# Designing a minibinder for a copper amine oxidase N-terminal domain

The target is a copper amine oxidase N-terminal domain-containing protein from Paenibacillaceae.

Target sequence: MYGELNIDDMPLVSAPLLNIVNGRSEVPMRYLFELFGARVEWNKTTQTITAVKNGLSLKMTINSNIAYINGKTVHLDSPPHIIRYNTYVPLRFISESFGYEVEYNSADRSVDIWTGIMDNPSTQ

Starting binder sequence: RKRIRLSKEEKEEFRRLFEEEKRRVEKRLKKENYYRQLLNEQLKFFARFVRRKGKGDYRVRPL

Predicted complex (target, then binder):
């Protein structure tokens, strides 16, 4: 079963499919990390992903519950894993890494990511 | 927090309209950071859509 991504309530057209099983959401890591401005590197020998952005350094390893945010150990709800050519990580890791609020909506099988990129200055 | 809240019908309408606009937008995009550029164009189009629906005047702030 696949789901949709919304960024600040905008339906994201042409996003890779989400992996949604039993109400648990896993997201295509490279697509989203790059979308949020991180540069992603893959080391196939160590099966390690690193991602960097100003003020943010992430490291994780395929099939390991241990990840790092700015050098601090974080325990993942499930290990990163590959489906076809995309690495999938728990949705919660997005929130912990980038500080964005994330919501899963089981009624329509969608994920909302609240980044603040859409702003209405008249509501300040 | 003030957030845009579109109905499901409005979201479906946006998706349909941007699918058509996307064909024109993609011809202008550079290969480097392609998805970020596409996201920015989608956000600009979305801001106009939201304005037409009377839901407010929104603008894109860079991530």
């Amino acid at each position: 079963m696949y789901g949709e991504l919304n960024i600040d309530d905008m339906p994201l057209v042409s996003a890779p499919l989400l992996n949604i099983v039993n109400g648990r959401s896993e997201v295509p890591m490279r697509y989203l990390f790059e979308l949020f401005g991180a540069r992603v590197e893959w080391n196939k020998t160590t099966q390690t992903i690193t991602a960097v952005k100003n003020g943010l350094s992430l490291k994780m390893t395929i099939n390991s519950n241990i990840a790092y945010i700015n050098g601090k150990t974080v325990h993942l709800d499930s290990p990163p894993h590959i489906i076809r050519y995309n690495t999938y990580v728990p949705l919660r890791f997005i929130s912990e890494s980038f500080g964005y609020e994330v919501e899963y909506n089981s009624a329509d099988r969608s994920v909302d990511i609240w980044t603040g990129i859409m702003d209405n200055p008249s509501t300040q | 927090r003030k957030r845009i809240r579109l109905s499901k019908e409005e979201k479906e309408e946006f998706r349909r309209l941007f699918e058509e606009e996307k064909r024109r937008v993609e011809k202008r995009l550079k290969k480097e950071n392609y998805y970020r550029q596409l996201l920015n164009e989608q956000l600009k189009f979305f801001a106009r859509f939201v304005r037409r629906k009377g839901k407010g005047d929104y603008r894109v702030r860079p991530l």

Every structure and binding outcome described here comes from computational prediction, and none has been measured.

## Helix 2 and its surroundings

With Ile4→Val, Glu19→Pro and Leu43→Arg in place, the binder is predicted to underperform the starting design, which remains the baseline for comparison. Leu43, in the binder's second helix, lies against the target's Met10, Ile117 and Met118. Arginine keeps only Met10, and its charge probably suits this nonpolar patch poorly. Pro19 still touches the target's Val13, but proline can distort a helix, and nearby binder residue Lys22 loses its hydrogen bond to the target's Ser14. Position 4 only grazes the target in either form. The blame cannot be assigned to one substitution.

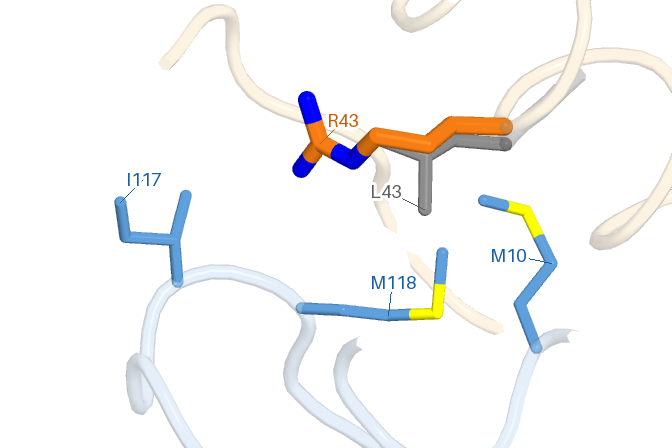
Leu43→Arg beside the target's Met10, Ile117 and Met118, with the old side chain in gray, the new one in orange and target residues in blue. In every panel, a dashed line is a polar contact in that particular model; a bond that most other predictions lack is treated as absent in the text.

The combination Gln37→Arg, Arg48→Glu and Tyr58→Trp is predicted to be strongly favorable for binding, and it becomes the baseline. Positions 37 and 48, in helix 2, have no lasting contact with the target before or after. Trp58, in the binder's C-terminal loop, meets the same target residues as tyrosine did: Met118, Asp119 and Asn120. Its larger ring may cover them better, although the helix substitutions could contribute indirectly. Meanwhile, the binder's Arg1 gains contact with the target's Trp114, and its Arg3 trades salt bridges with target Glu101 and Glu103 for one with Asp9.

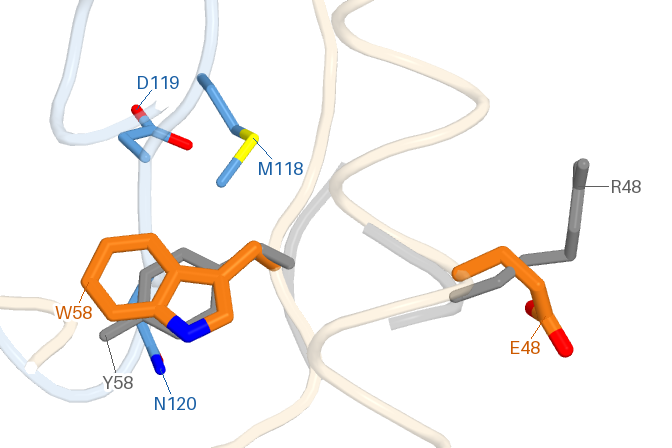
Tyr58→Trp and Arg48→Glu, shown with the target's Met118, Asp119 and Asn120.

Predicted affinity after Leu43→Met stands above that of the baseline, so this substitution is carried forward too. Methionine retains leucine's contacts with the target's Met10, Ile117 and Met118 and also reaches Ile7. Its unbranched, flexible side chain plausibly fits further into the patch while remaining nonpolar. The rest of helix 2 gains as well: the binder's Tyr35, Leu39 and Ala47 now meet the target's Glu34, Ile117 and Met118, respectively.

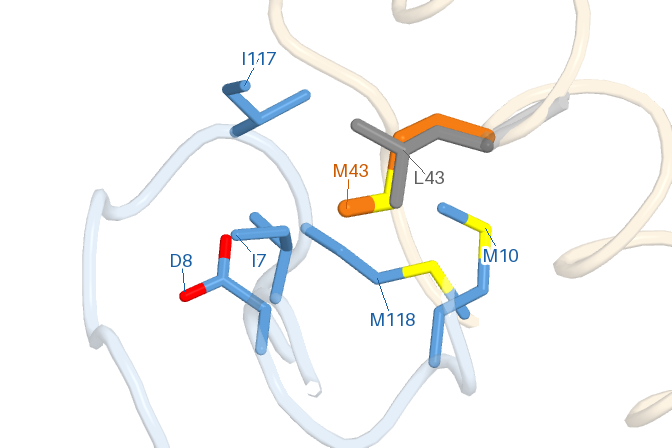
Leu43→Met among the target's Ile7, Asp8, Met10, Ile117 and Met118.

## The terminal loops

With Ala47→Val, Trp58→Tyr and Arg61→Glu in place, the binder falls far short of the baseline in the predictions. Val47 still touches the target's Met118, and Tyr58 keeps the same partners as tryptophan. The clearest local change is at position 61, in the C-terminal loop. Its backbone hydrogen bond with the target's Ile117 survives, but its salt bridge with the target's Asp119 does not. Placing one carboxylate near another is a likely cost, though this variant cannot separate it from the other changes.

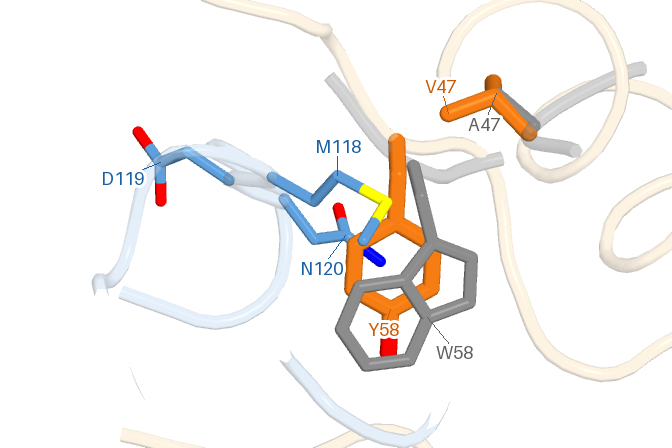
Trp58→Tyr and Ala47→Val, shown with the target's Met118, Asp119 and Asn120.

Together, Lys2→Tyr, Ile4→Glu and Val60→Met are computed to be strongly unfavorable for binding. In the baseline, the binder's Lys2 rests against the target's Asn120 and Thr123, while Ile4 touches the target's Asp9 and hydrogen-bonds to it through the backbone. Neither replacement holds a stable contact, and Glu4 may be repelled by that aspartate. Position 60 remains marginal. The binder shifts on the target, and its Arg1 loses hold of the target's Glu101 and Trp114.

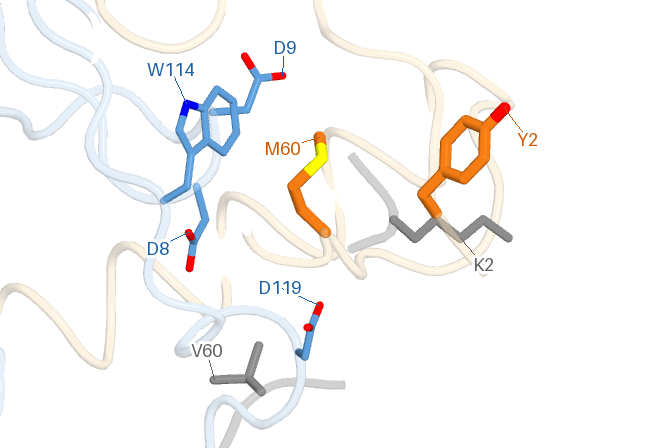
Val60→Met and Lys2→Tyr with the target's Asp8, Asp9, Trp114 and Asp119, the old binder being laid onto the new pose.

Modelled affinity after Arg15→Tyr, Trp58→Tyr and Leu63→Ile stands far below that of the baseline. In helix 1, Tyr15 replaces a salt bridge to the target's Glu4 with a hydrogen bond. At the C-terminus, Ile63 keeps the target's Ile117 but loses its Phe36. Tyr58 actually adds a hydrogen bond to the target's Asp9, while the binder's Arg3 loses its salt bridge to that residue. A new hydrogen bond therefore need not mean a better design. The result fits a preference for tryptophan at 58 without isolating it.

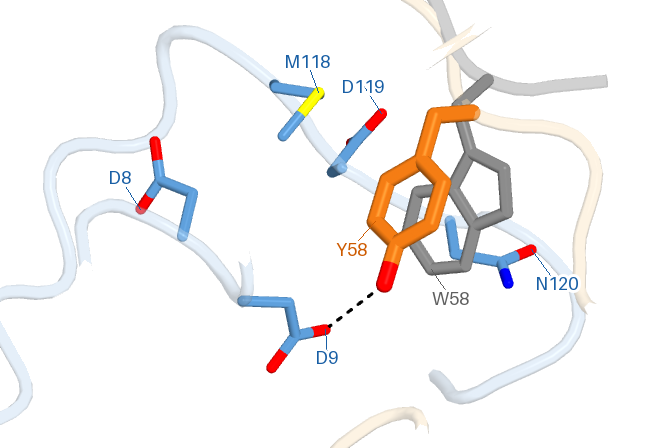
Trp58→Tyr beside the target's Asp8, Asp9, Met118, Asp119 and Asn120.

## Helix 1 and the loop along target residues 117–121

With Lys11→Leu, Arg15→Pro and Arg36→Tyr in place, the binder is predicted to roughly match the baseline, which is kept. Leu11 touches the target's Pro11 as lysine did. Pro15 gives up the salt bridge with the target's Glu4 and only brushes the surface, while Tyr36, in helix 2, settles against the target's Gly37. The binder's Arg59 also loses its salt bridge to the target's Asp119. Both bridges appear dispensable here, unless the new side chains compensate for them.

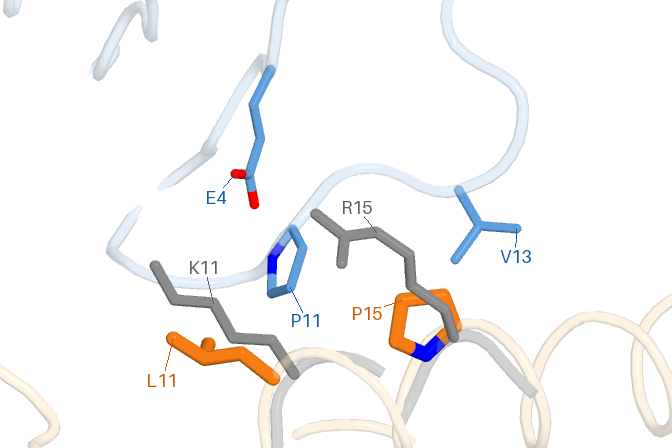
Arg15→Pro and Lys11→Leu near the target's Glu4, Pro11 and Val13.

The set Arg36→Gln, Arg59→Lys and Val60→Phe is expected to be very unfavorable for binding. Position 36 stays peripheral. Lys59 preserves the backbone hydrogen bond with the target's Asp119, but loses both the salt bridge to it and the contact with the target's Pro121. Phe60 makes fuller contact with the target's Ile117 and Met118 than valine did. Since the previous variant tolerates losing the same bridge, that loss alone is an unconvincing explanation. The bulky ring may disturb the loop, but the contacts do not settle the cause.

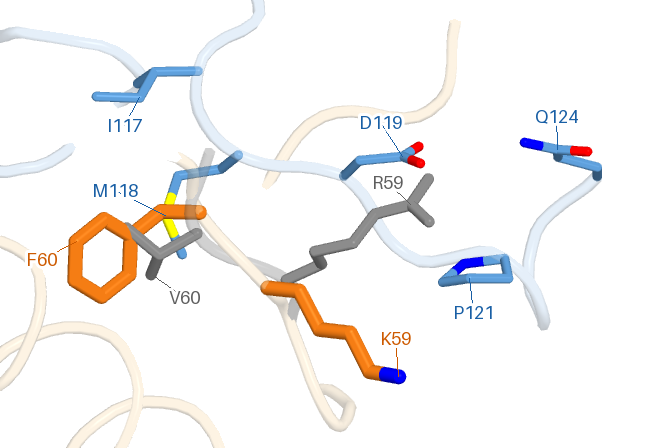
Arg59→Lys and Val60→Phe with the target's Ile117, Met118, Asp119, Pro121 and Gln124.

Computed affinity after Arg61→Val alone stands far below that of the baseline. Valine keeps the backbone hydrogen bond with the target's Ile117 and touches its Asp119, but cannot form the salt bridge. The effect also reaches the other end of the binder, where Arg1 loses the target's Glu101 and Trp114. This single substitution shows that the side chain at 61 matters to the prediction even when its backbone bond is intact.

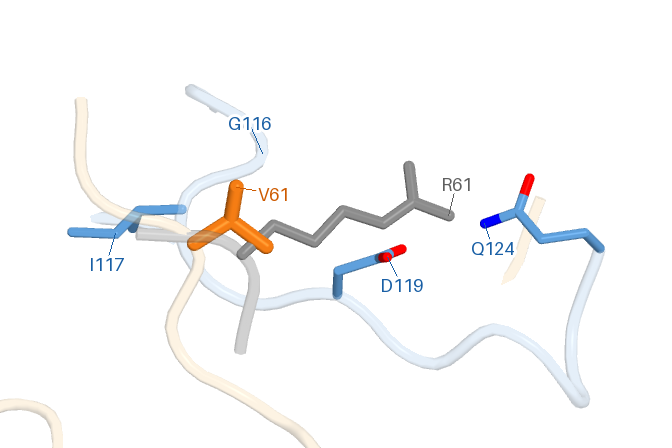
Arg61→Val beside the target's Gly116, Ile117, Asp119 and Gln124.

With Arg61→Gln in place, the binder is likewise predicted to underperform the baseline by a wide margin. Glutamine is polar and fairly long, yet it retains only the backbone bond to the target's Ile117, and the binder's Arg1 again loses its partners. Taken with valine and glutamate, this suggests that the target's Asp119 calls for a positive charge with arginine's reach.

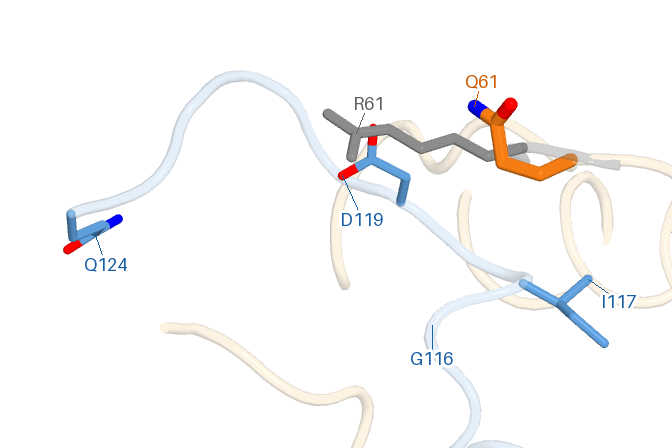
Arg61→Gln beside the target's Gly116, Ile117, Asp119 and Gln124.

## The N-terminus and the surface around target Met118

Arg1→Asn is predicted to be strongly unfavorable for binding. The binder's first residue forms a salt bridge with the target's Glu101 and lies against its Trp114. The short, neutral asparagine does neither and merely grazes the target's Thr123. The binder's Arg3 switches to Glu101, but its salt bridge to the target's Asp9 is lost, as is the backbone bond from binder Ile4 to that residue. Arg1 thus seems to hold the whole N-terminal loop in position.

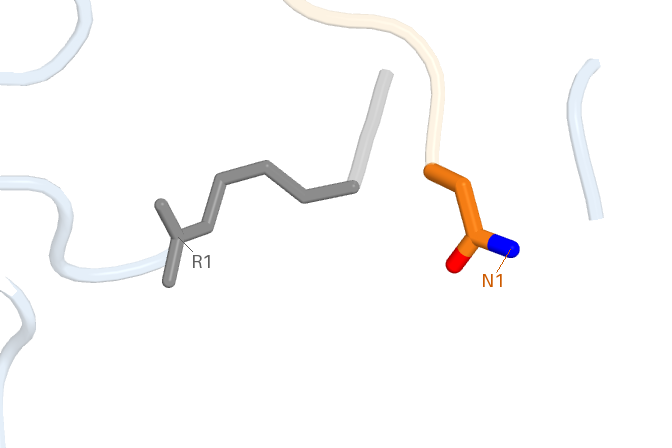
Arg1→Asn, with the old binder laid onto the new pose and no target residue close enough to be drawn.

Expected affinity after Leu6→Met, Phe46→Leu and Arg61→Glu stands far below that of the baseline. Phe46, in helix 2, spans the target's Asp9, Met10, Pro11 and Met118, whereas the smaller leucine reaches only the methionines. Met6 gains a backbone hydrogen bond to the target's Asp9, and Glu61 again lacks the bridge to the target's Asp119. Replacing Arg61 is costly by itself, so the price of losing the aromatic ring remains uncertain.

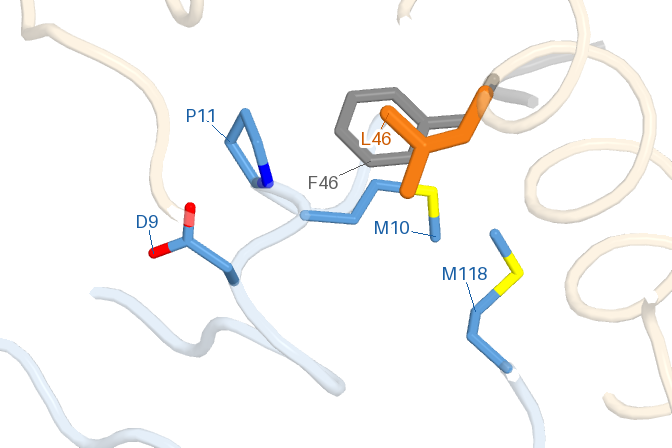
Phe46→Leu with the target's Asp9, Met10, Pro11 and Met118.

With Lys11→Glu, Arg36→Gln and Phe46→Asn in place, the binder is computed to do far worse than the baseline. The prediction finds no reliable placement on the target, so the new contacts cannot be read. From the baseline structure, one can infer that a small polar asparagine would poorly replace a ring lying over the target's Met10 and Met118. Glu11 also brings negative charge near the target's acidic Asp9. Either could contribute.

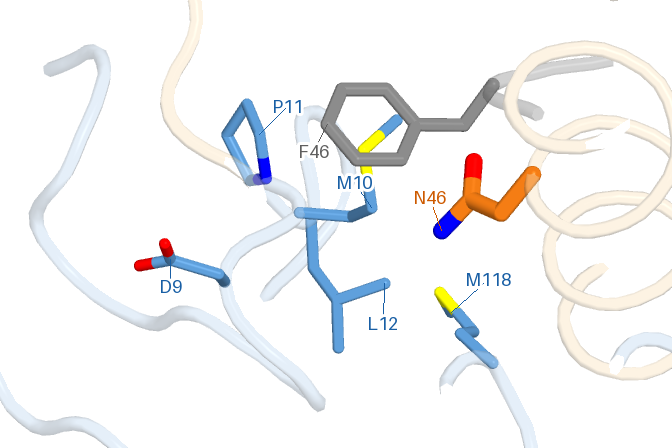
Phe46→Asn, shown with the target's Asp9, Met10, Pro11, Leu12 and Met118.

The combination Arg36→Tyr, Phe46→Gln and Arg61→Asn is modelled as highly unfavorable for binding. Tyr36 meets the target's Gly37, as it does in the variant that matches the baseline. Gln46 keeps both target methionines and hydrogen-bonds to the backbone of the target's Asp8, but loses Asp9 and Pro11. Asn61 offers the target's Asp119 a hydrogen bond in place of the salt bridge. These neutral polar contacts apparently cannot make up for the ring and the charge, whose separate contributions are unresolved.

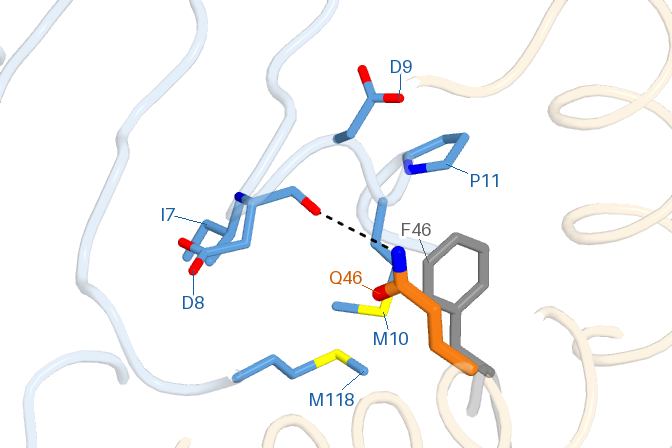
Phe46→Gln with the target's Ile7, Asp8, Asp9, Met10, Pro11 and Met118.

Predicted affinity after Arg1→Phe stands far below that of the baseline. Although an aromatic ring could in principle stack on the target's Trp114, Phe1 finds no lasting partner. As with asparagine, the binder's Arg3 moves to the target's Glu101, and both Arg3 and Ile4 lose their bonds to the target's Asp9. Size alone seems insufficient at position 1, where arginine supplies both a charge and a long surface for packing.

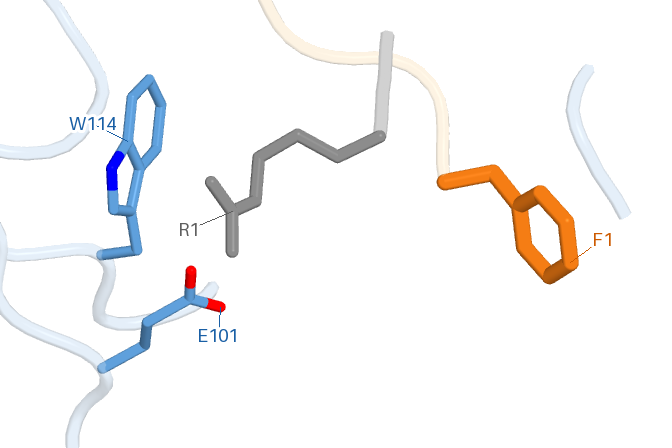
Arg1→Phe, shown with the target's Glu101 and Trp114.

With Trp58→Gln in place, the binder is predicted to underperform the baseline greatly. Glutamine loses the target's Met118, Asp119 and Asn120 and only skims its Pro121. The binder shifts, with Arg1 leaving the target's Glu101 and Trp114 and Lys2 leaving its Thr123. This substitution isolates position 58 and suggests that the broad indole ring helps seat the entire binder.

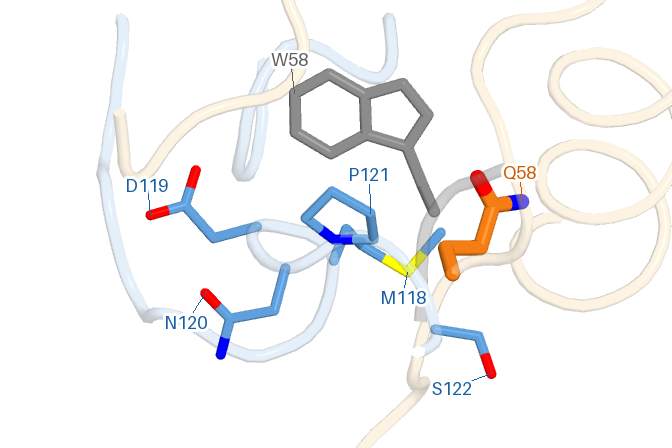
Trp58→Gln with the target's Met118, Asp119, Asn120, Pro121 and Ser122.

## The interface as a whole

The best design carries Gln37→Arg, Leu43→Met, Arg48→Glu and Tyr58→Trp. It is predicted to bind far better than the starting design, and its interface is modelled with confidence.

Final binder sequence: RKRIRLSKEEKEEFRRLFEEEKRRVEKRLKKENYYRRLLNEQMKFFAEFVRRKGKGDWRVRPL

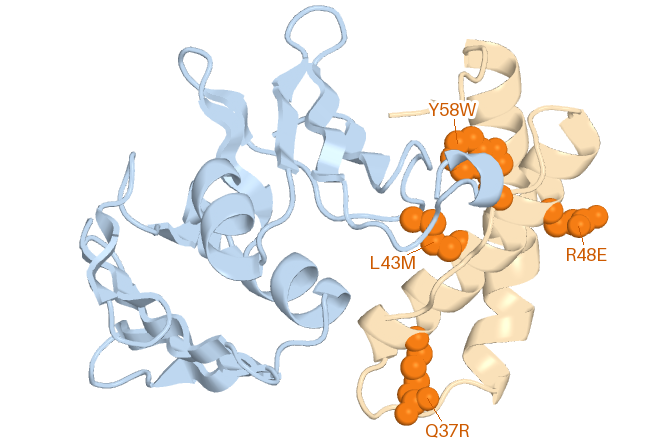
The whole final complex, with the target in pale blue, the binder in pale orange and the side chains that differ from the start as orange spheres.

The predictions favor a nonpolar center flanked by positive charges. At binder position 43, methionine best fits the patch formed by the target's Ile7, Met10, Ile117 and Met118. Position 58 favors a large aromatic side chain, preferably tryptophan, against target residues 118–120. Phenylalanine at 46 also looks worth keeping, although it is only ever replaced alongside other residues. Arginine is favored at position 1, for the target's Glu101 and Trp114, and at position 61, for its Asp119.

Binder positions 11, 15 and 36 appear more tolerant, at least in one combination. The predictions argue against neutral or acidic replacements for Arg61, against neutral ones for Arg1 and, less certainly, against charged or polar side chains at 43 and 46. Above all, they favor keeping these salt bridges and broad nonpolar contacts over trading them for extra hydrogen bonds.